The target is a DUF86 domain-containing protein from Thermococci: MKKEEIGYRIKLIEKSIQAIRTSFPKTQERFSKMGLAKDGIYKQLEFAIQNLLDALNEISSSLELGAVSYRGIIENLHKEKIIDDELKEKLDFLVQLRDVLVYNYDILNDEIAFKNMEEYLQFLEEGLKFLTSFLEGEG

The starting design is a 66-residue minibinder: MSREDKIKRVKFVLEHLYGSLANAEKKLEELKKSGASEKEIKLIEQMIENLKKAIKYYTEKLKALQ

Structure prediction before any mutation:
């Protein structure tokens, strides 16, 4: 397991979360009118999720669990009791969110994203908590 | 997690899937009207198919919880 690489991804996820919170507007109207800055928020969200999933892939690979997809990685970590039901459901949602973001930001519903952005960030933070605990040997 | 918490989370996911599906279907219609390439149309059609599969999965999960 490459602890230094996972640690670097943790820092990138933290930076992305902070960037989103710093930039996130107070109203739906302002969010919908941000233009390129909105794309920047969505890119930071995509980037944070990608780094989390890549860290989980590194963990899965180091445990020789094998999977060809992020959903398979999450399923295997859950089957081995490395992550609990609650974290699995949050990670599964983040995979779904990431799939839409990678395809095209226009597909993500801006009103729903504005309403729920803090919850997405909280899911990312739960993922960070898992990564940190796993590196410390608690995982 | 309580059964109520699981139901809330499934409904949360379904809300997102339906929102994305509506936007994807609108995008498909726009691409068809603009004469977009067959490659572009195929990509959005695959996204729509994937969204519908996910909606089916989470709808069945919701029924099992209720």
């Amino acid at each position: 397991m490459k602890k230094e690489e996972i640690g670097y991804r943790i820092k990138l996820i933290e930076k992305s979360i902070q960037a989103i919170r710093t930039s996130f507007p107070k109203t739906q109207e302002r969010f919908s009118k941000m233009g390129l800055a909105k794309d920047g928020i969505y890119k930071q969200l995509e980037f944070a999720i990608q780094n989390l999933l890549d860290a989980l892939n590194e963990i899965s690979s180091s445990l020789e669990l094998g999977a060809v997809s992020y959903r398979g990685i999450i399923e295997n970590l859950h089957k081995e009791k490395i992550i609990d039901d609650e974290l699995k459901e949050k990670l599964d949602f983040l995979v779904q969110l990431r799939d839409v973001l990678v395809y095209n930001y226009d597909i993500l519903n801006d009103e729903i994203a504005f309403k729920n952005m803090e919850e997405y960030l909280q899911f990312l933070e739960e993922g960070l908590k898992f990564l940190t605990s796993f590196l410390e040997g608690e995982g | 997690m309580s059964r109520e918490d699981k139901i809330k989370r499934v409904k949360f996911v379904l809300e997102h899937l339906y929102g994305s599906l509506a936007n994807a279907e609108k995008k498909l219609e726009e691409l068809k009207k603009s004469g977009a390439s067959e490659k572009e149309i195929k990509l959005i059609e695959q996204m729509i198919e994937n969204l519908k599969k996910a909606i089916k999965y989470y709808t069945e999960k919701l029924k099992a919880l209720q």

Nothing here comes from an experiment, and all structures and effects on binding are computed predictions.

With the starting design as the template, what do the binder mutations A54->I and K61->Q do together? Both lie in helix 2, where A54 grazes target Q96 and K61 forms a salt bridge with target E89.

The mutant is predicted to bind worse and is set aside. It cannot be placed reliably on the target, so the cause is uncertain: glutamine gives up the charge pairing, and isoleucine may be too bulky.

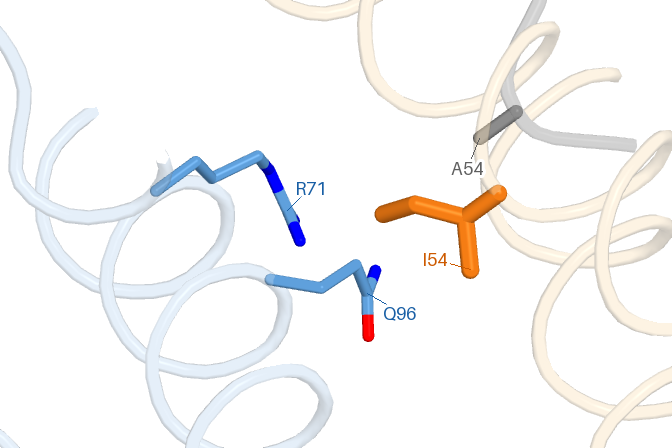
A54->I is shown near target R71 and Q96, with the old side chain gray, the new one orange and target residues blue. Here and below, any dashes link polar atoms that lie close in one sampled model; some don't hold up in repeat predictions, and the text doesn't count them.

What happens with N23->H and L51->S? N23, in binder helix 1, rests against target I107 and hydrogen-bonds to its backbone, while binder L51 only brushes target Q96.

The predicted effect is strongly negative, and no dependable binding position emerges. Histidine may fail to reproduce the hydrogen bond, or serine may weaken the binder's own hydrophobic packing.

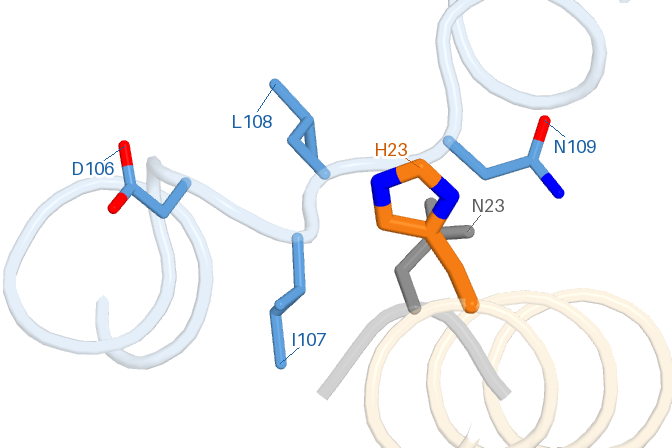
N23->H appears beside target D106, I107, L108 and N109.

How does a mutant with G19->Y and M47->H fare? Binder G19 lies just within reach of target I107, N109 and I112, and binder M47 leans on target Y103.

It is expected to be a much weaker binder. Its contacts are uncertain, but tyrosine could crowd a close approach that glycine permits, and histidine is a more polar, less pliable partner for Y103.

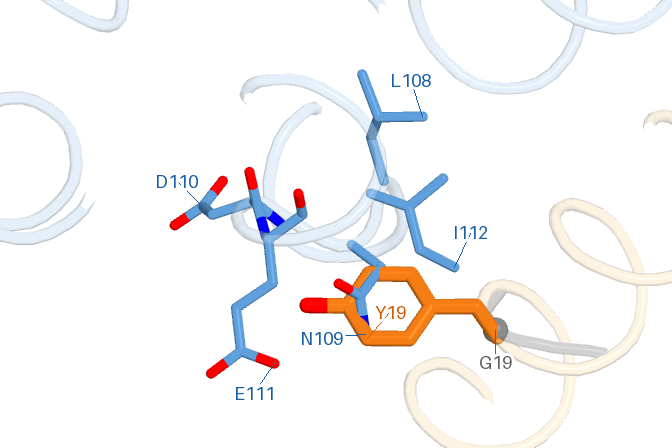
G19->Y is laid onto the template's pose, near target residues L108 through I112.

What follows from E15->D and H16->E in helix 1? E15 touches target I112 and pairs with target K115. H16 sits among target F93, I112, N116 and Y120, hydrogen-bonding to the last.

The pair is predicted to be harmful, and the modelled complex is unreliable. Aspartate may be too short for the salt bridge, while glutamate would bring a charge into largely hydrophobic surroundings.

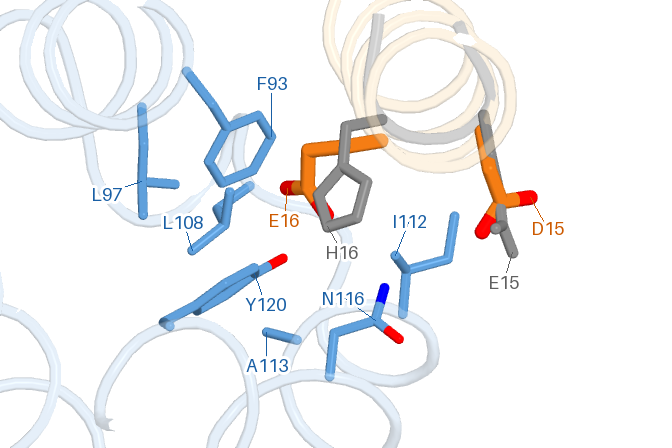
H16->E and E15->D are drawn with target residues including F93, I112, N116 and Y120.

What if A24->M is combined with L51->V? Binder A24 contacts target I107, and binder L51 makes only glancing contact with target Q96.

This mutant is inferior by the score, with no trustworthy placement to explain why. Methionine may not fit where alanine does, and valine is less suited to a helix than leucine.

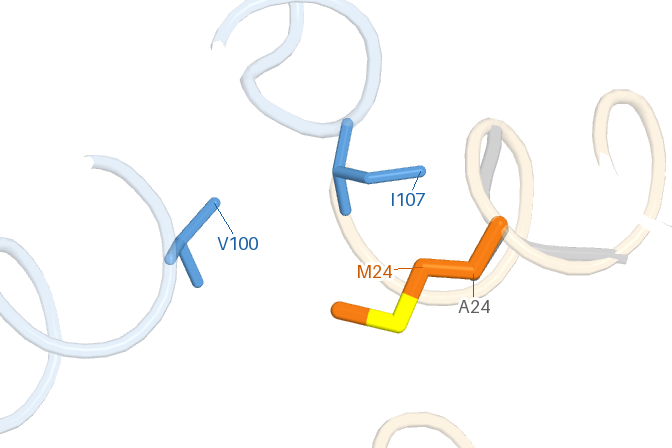
A24->M is overlaid on the template's pose beside target V100 and I107.

How does the binder respond to E15->T and K27->L? Its E15 and K27 form salt bridges with target K115 and D106, and touch target I112 and I107, respectively.

It is predicted to bind far worse, and its position becomes uncertain. Neither replacement can form a salt bridge, a plausible cost, although their separate shares are unknown.

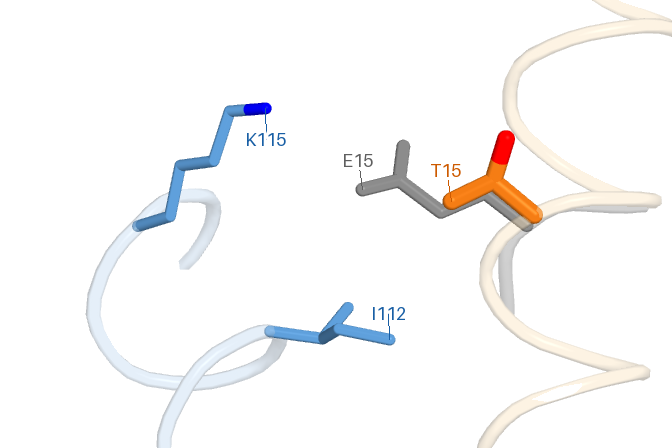
E15->T is superimposed on the template's pose, with target I112 and K115.

What is the effect of F12->Q with S20->E? The ring of binder F12 nestles among target F93, N116, E119, Y120 and F123, while binder S20 skims target V100, I107 and L108.

The predicted effect is sharply negative, leaving the starting design as the template. No clear binding mode is found. Glutamine probably cannot replace the aromatic packing, and glutamate may be too large and charged for position 20.

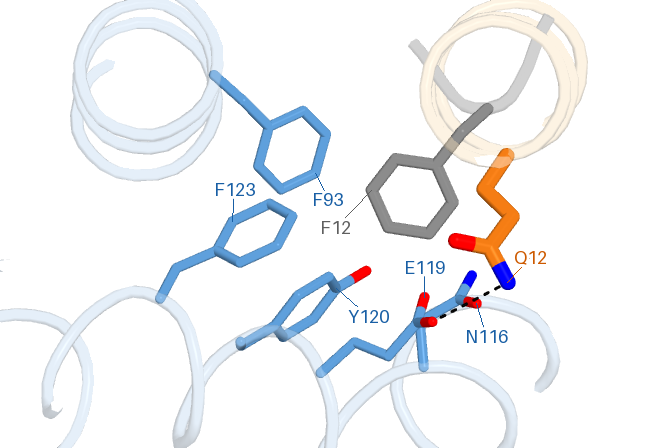
F12->Q is seen among target F93, N116, E119, Y120 and F123.

What does R9->M do alone? In binder helix 1, R9 holds its positive charge close to that of target K90.

The mutant is predicted to bind far better and becomes the template. M9 lies against target E89, K90, F93 and F123. It probably both relieves the repulsion and supplies a flexible, nonpolar chain that suits the aromatic rings and the hydrocarbon stems of the charged residues.

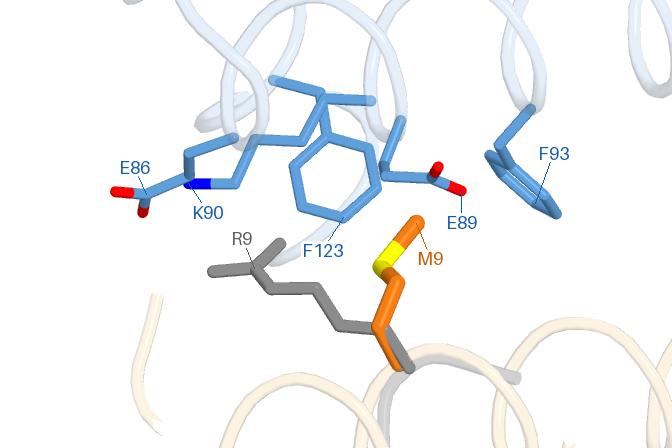
R9->M is shown with target E86, E89, K90, F93 and F123.

How do E15->S and N23->D affect this template? Here binder E15 pairs with target K115, and binder N23 touches target I107 while hydrogen-bonding to the backbone of target D106 and I107.

Together they are predicted to be very harmful, and the new contacts cannot be assigned. Serine forfeits the salt bridge, and aspartate lacks asparagine's hydrogen-bond donor, so either could be responsible.

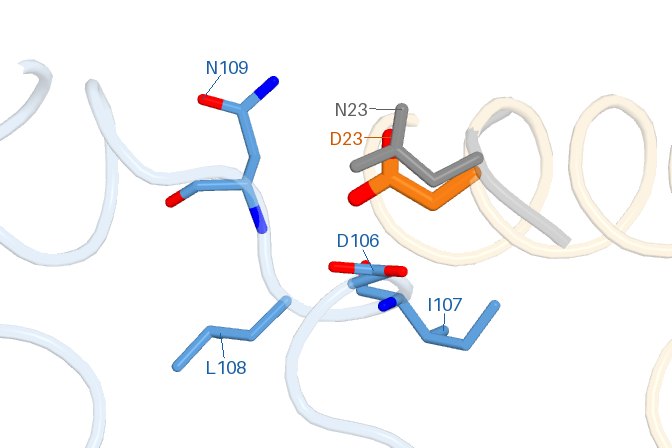
N23->D is laid onto the template's pose alongside target residues D106 through N109.

What comes of I44->F? In binder helix 2, I44 rests on the ring of target Y103.

The mutant is expected to be a weaker binder. F44 meets target I107 instead of Y103, while binder M9 loses target K90 and binder K27 loses target I107. The larger ring appears to unsettle the fit beyond its own site.

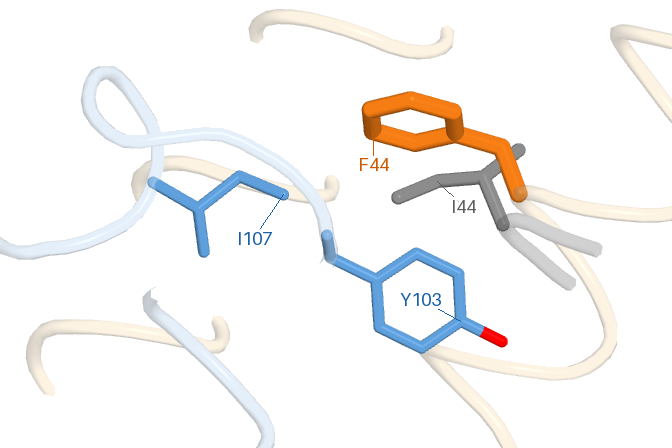
I44->F appears with target Y103 and I107.

What about M9->I? The binder's methionine reaches target E89, K90, F93 and F123, and isoleucine is another nonpolar residue of similar size.

By the score, the mutant is far inferior, so M9 stays. No reliable complex is obtained, but hydrophobicity alone seems insufficient: isoleucine branches next to the backbone and may lack methionine's reach and flexibility.

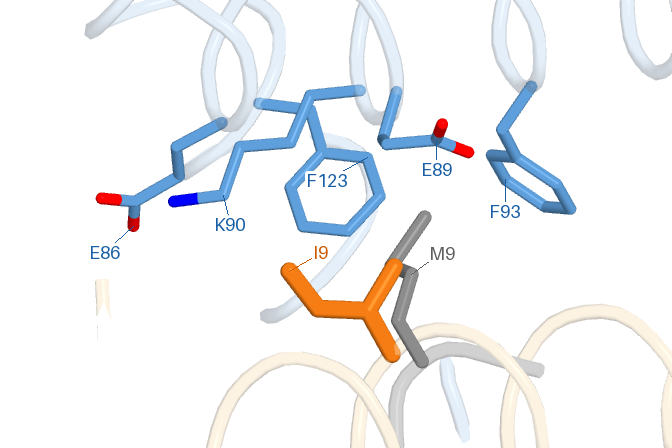
M9->I is drawn near target E86, E89, K90, F93 and F123.

What results when S20->E accompanies N23->Y? Binder S20 lightly contacts target V100, I107 and L108, and binder N23 hydrogen-bonds to the target backbone at D106 and I107.

The mutant is predicted to bind much worse. E20 touches target L108 and bonds to the backbone of target N109, while Y23 keeps the D106 bond and spreads over target I107 through N109. However, binder F12, H16 and A24 lose contact with target Y120, N116 and I107, respectively. The added bulk may gain local contacts by prying others apart.

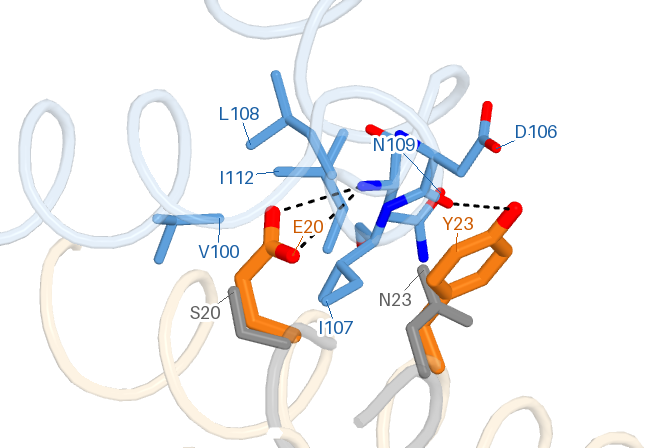
N23->Y and S20->E are shown with target V100, D106 through N109, and I112.

What does N23->I do as a single mutation? The binder's asparagine both lies against target I107 and hydrogen-bonds to the neighboring target backbone.

Its predicted effect is heavily negative. I23 touches target I107 and N109, and binder S20 gains a bond to the I107 backbone, but binder M9 and K27 lose target K90 and I107, respectively. This stretch of backbone likely favors a compact amide whose hydrogen bonds isoleucine cannot supply.

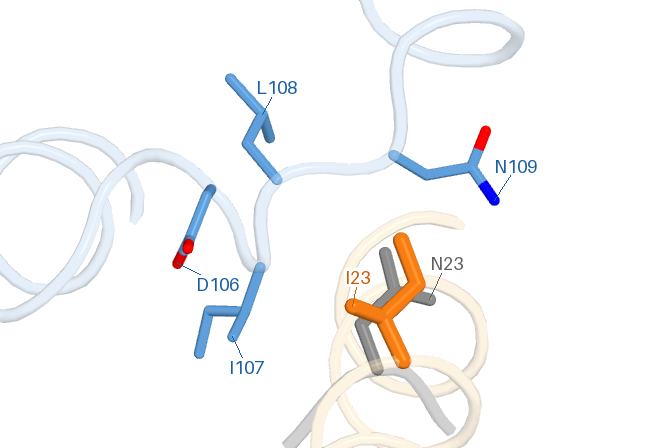
N23->I is seen beside target D106, I107, L108 and N109.

How do L43->E and N50->Y in helix 2 perform? Binder L43 scarcely reaches target Y103, and binder N50 has no consistent partner on the target.

They are predicted to be helpful, and both join M9 in the template. E43 remains peripheral, whereas Y50 lies against target D99 and hydrogen-bonds to it and to target R71. Elsewhere, binder M1 gains target E89 and binder S20 bonds to the backbone of target I107, while binder N23 loses its bond to target D106 and binder K27 leaves I107. Tyrosine's longer reach may explain the gain, though neither mutation is tested alone.

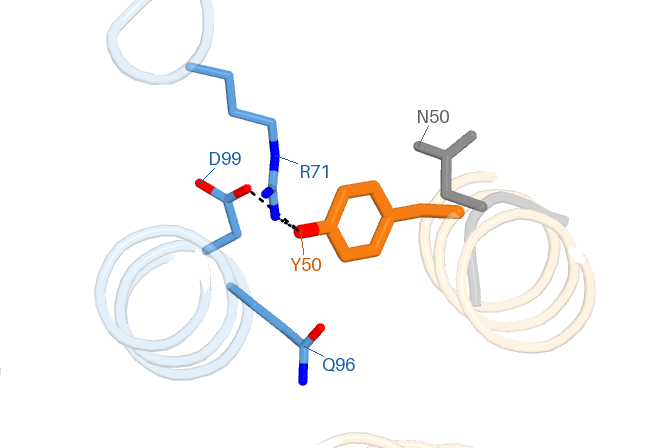
N50->Y is shown with target R71, Q96 and D99.

What if F12->M is paired with A24->Y? Binder F12 engages target F93, Y120, F123 and their neighbors, and binder A24 sits against target I107.

A far weaker binder is expected, and its placement is unresolved. Methionine may fill the aromatic site less well than a flat ring, or tyrosine may collide with I107.

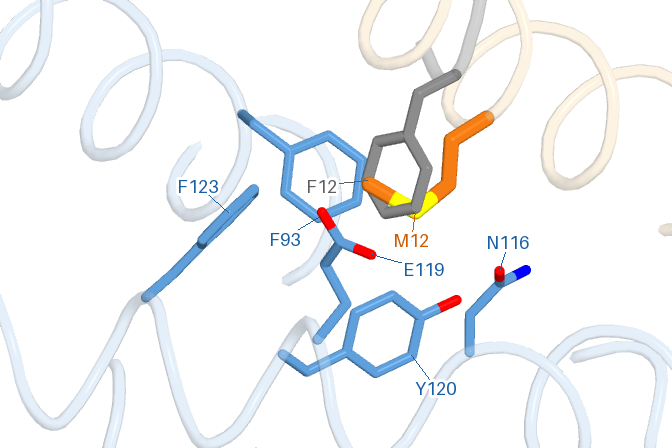
F12->M appears among target F93, N116, E119, Y120 and F123.

What is the consequence of E43->A? The binder's glutamate makes only slight contact with target Y103.

The mutation is predicted to be harmless but brings no clear gain, so the template keeps E43. Alanine grazes Y103 just as lightly, suggesting that the charge contributes little and that position 50 matters more in the earlier pair.

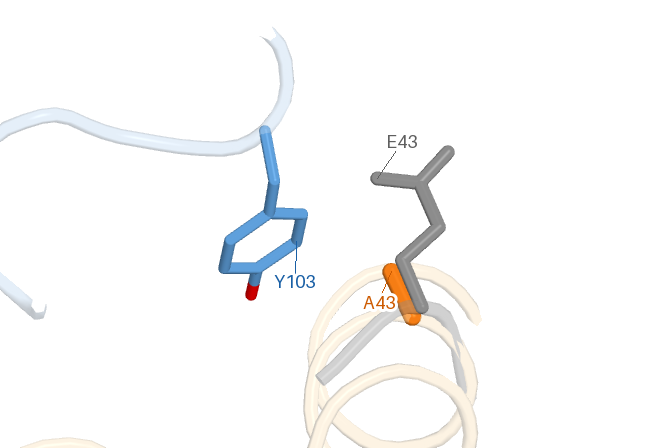
E43->A is drawn next to target Y103.

How does a mutant with H16->F and Y50->Q compare? Binder H16 touches target F93, I112, N116 and Y120, with a hydrogen bond to Y120, and binder Y50 bonds to target R71 and D99.

It is superior by the score and becomes the template. F16 settles among target F93, Q96, L97, V100 and L108, and Q50 keeps only a hydrogen bond to D99. Binder E15 gains a bond to target N116 and binder N23 one to the L108 backbone, while binder M9 loses F93 and binder S20 loses its backbone bond. Burying phenylalanine in a mostly hydrophobic pocket plausibly outweighs the losses, but the two mutations' effects cannot be separated.

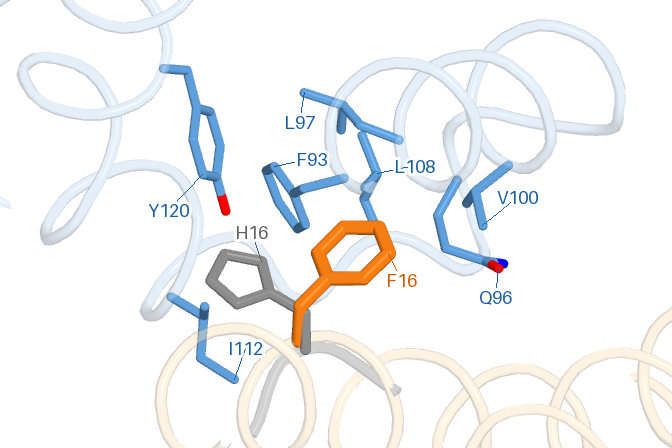
H16->F is shown with target F93, Q96, L97, V100, L108, I112 and Y120.

What happens with K27->H? In binder helix 1, K27 forms a salt bridge with target D106.

The predicted effect is about neutral, and K27 is retained. H27 rests against target I107 in place of making the salt bridge, while binder M47 loses its contact with I107. The gains and losses may roughly cancel.

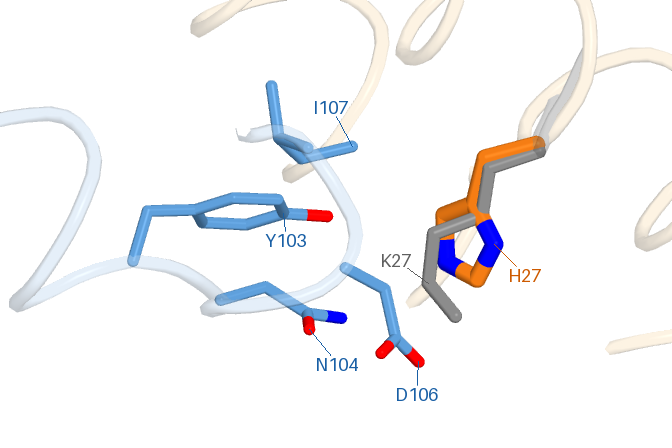
K27->H appears near target Y103, N104, D106 and I107.

The best design overall carries R9->M, H16->F, L43->E and N50->Q, and is predicted to bind far better than the start, with a confidently modelled interface: MSREDKIKMVKFVLEFLYGSLANAEKKLEELKKSGASEKEIKEIEQMIEQLKKAIKYYTEKLKALQ

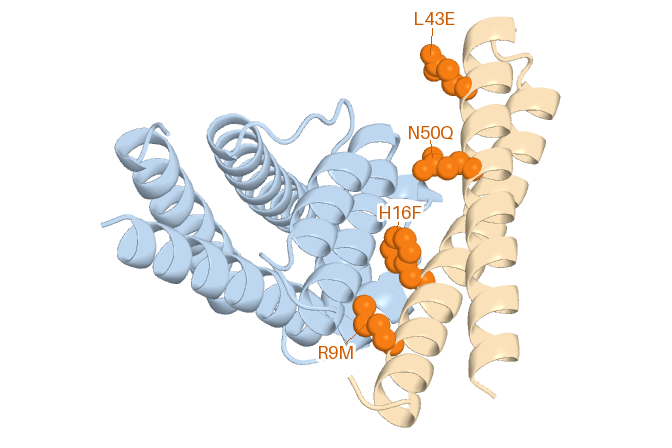
The final complex is shown with the target pale blue, the binder pale orange and side chains that differ from the start as orange spheres.

Against this target, the predictions favor a hydrophobic face on binder helix 1. It comprises a flexible methionine at 9 beside target K90 and F123, phenylalanine at 12 against target F93, Y120 and F123, and probably another phenylalanine at 16 near target L97, V100 and L108. On helix 2, binder I44 and M47 cover target Y103.

Among the polar contacts, asparagine at binder position 23 has the clearest support, hydrogen-bonding to the target backbone around I107 and L108. The favored designs also have a long hydrogen-bonding residue at 50 for target D99, and keep binder E15 and K61 opposite target K115 and E89, though that evidence comes from paired mutations. Binder position 27 tolerates histidine, and 43 tolerates alanine.

The predictions disfavor arginine or isoleucine at binder position 9, phenylalanine at 44 and every tested replacement of N23. Less certainly, they argue against removing the ring at 12, placing an acid at 16, or adding bulk at 19, 20 and 24, where small side chains appear to let the helix lie close to the target.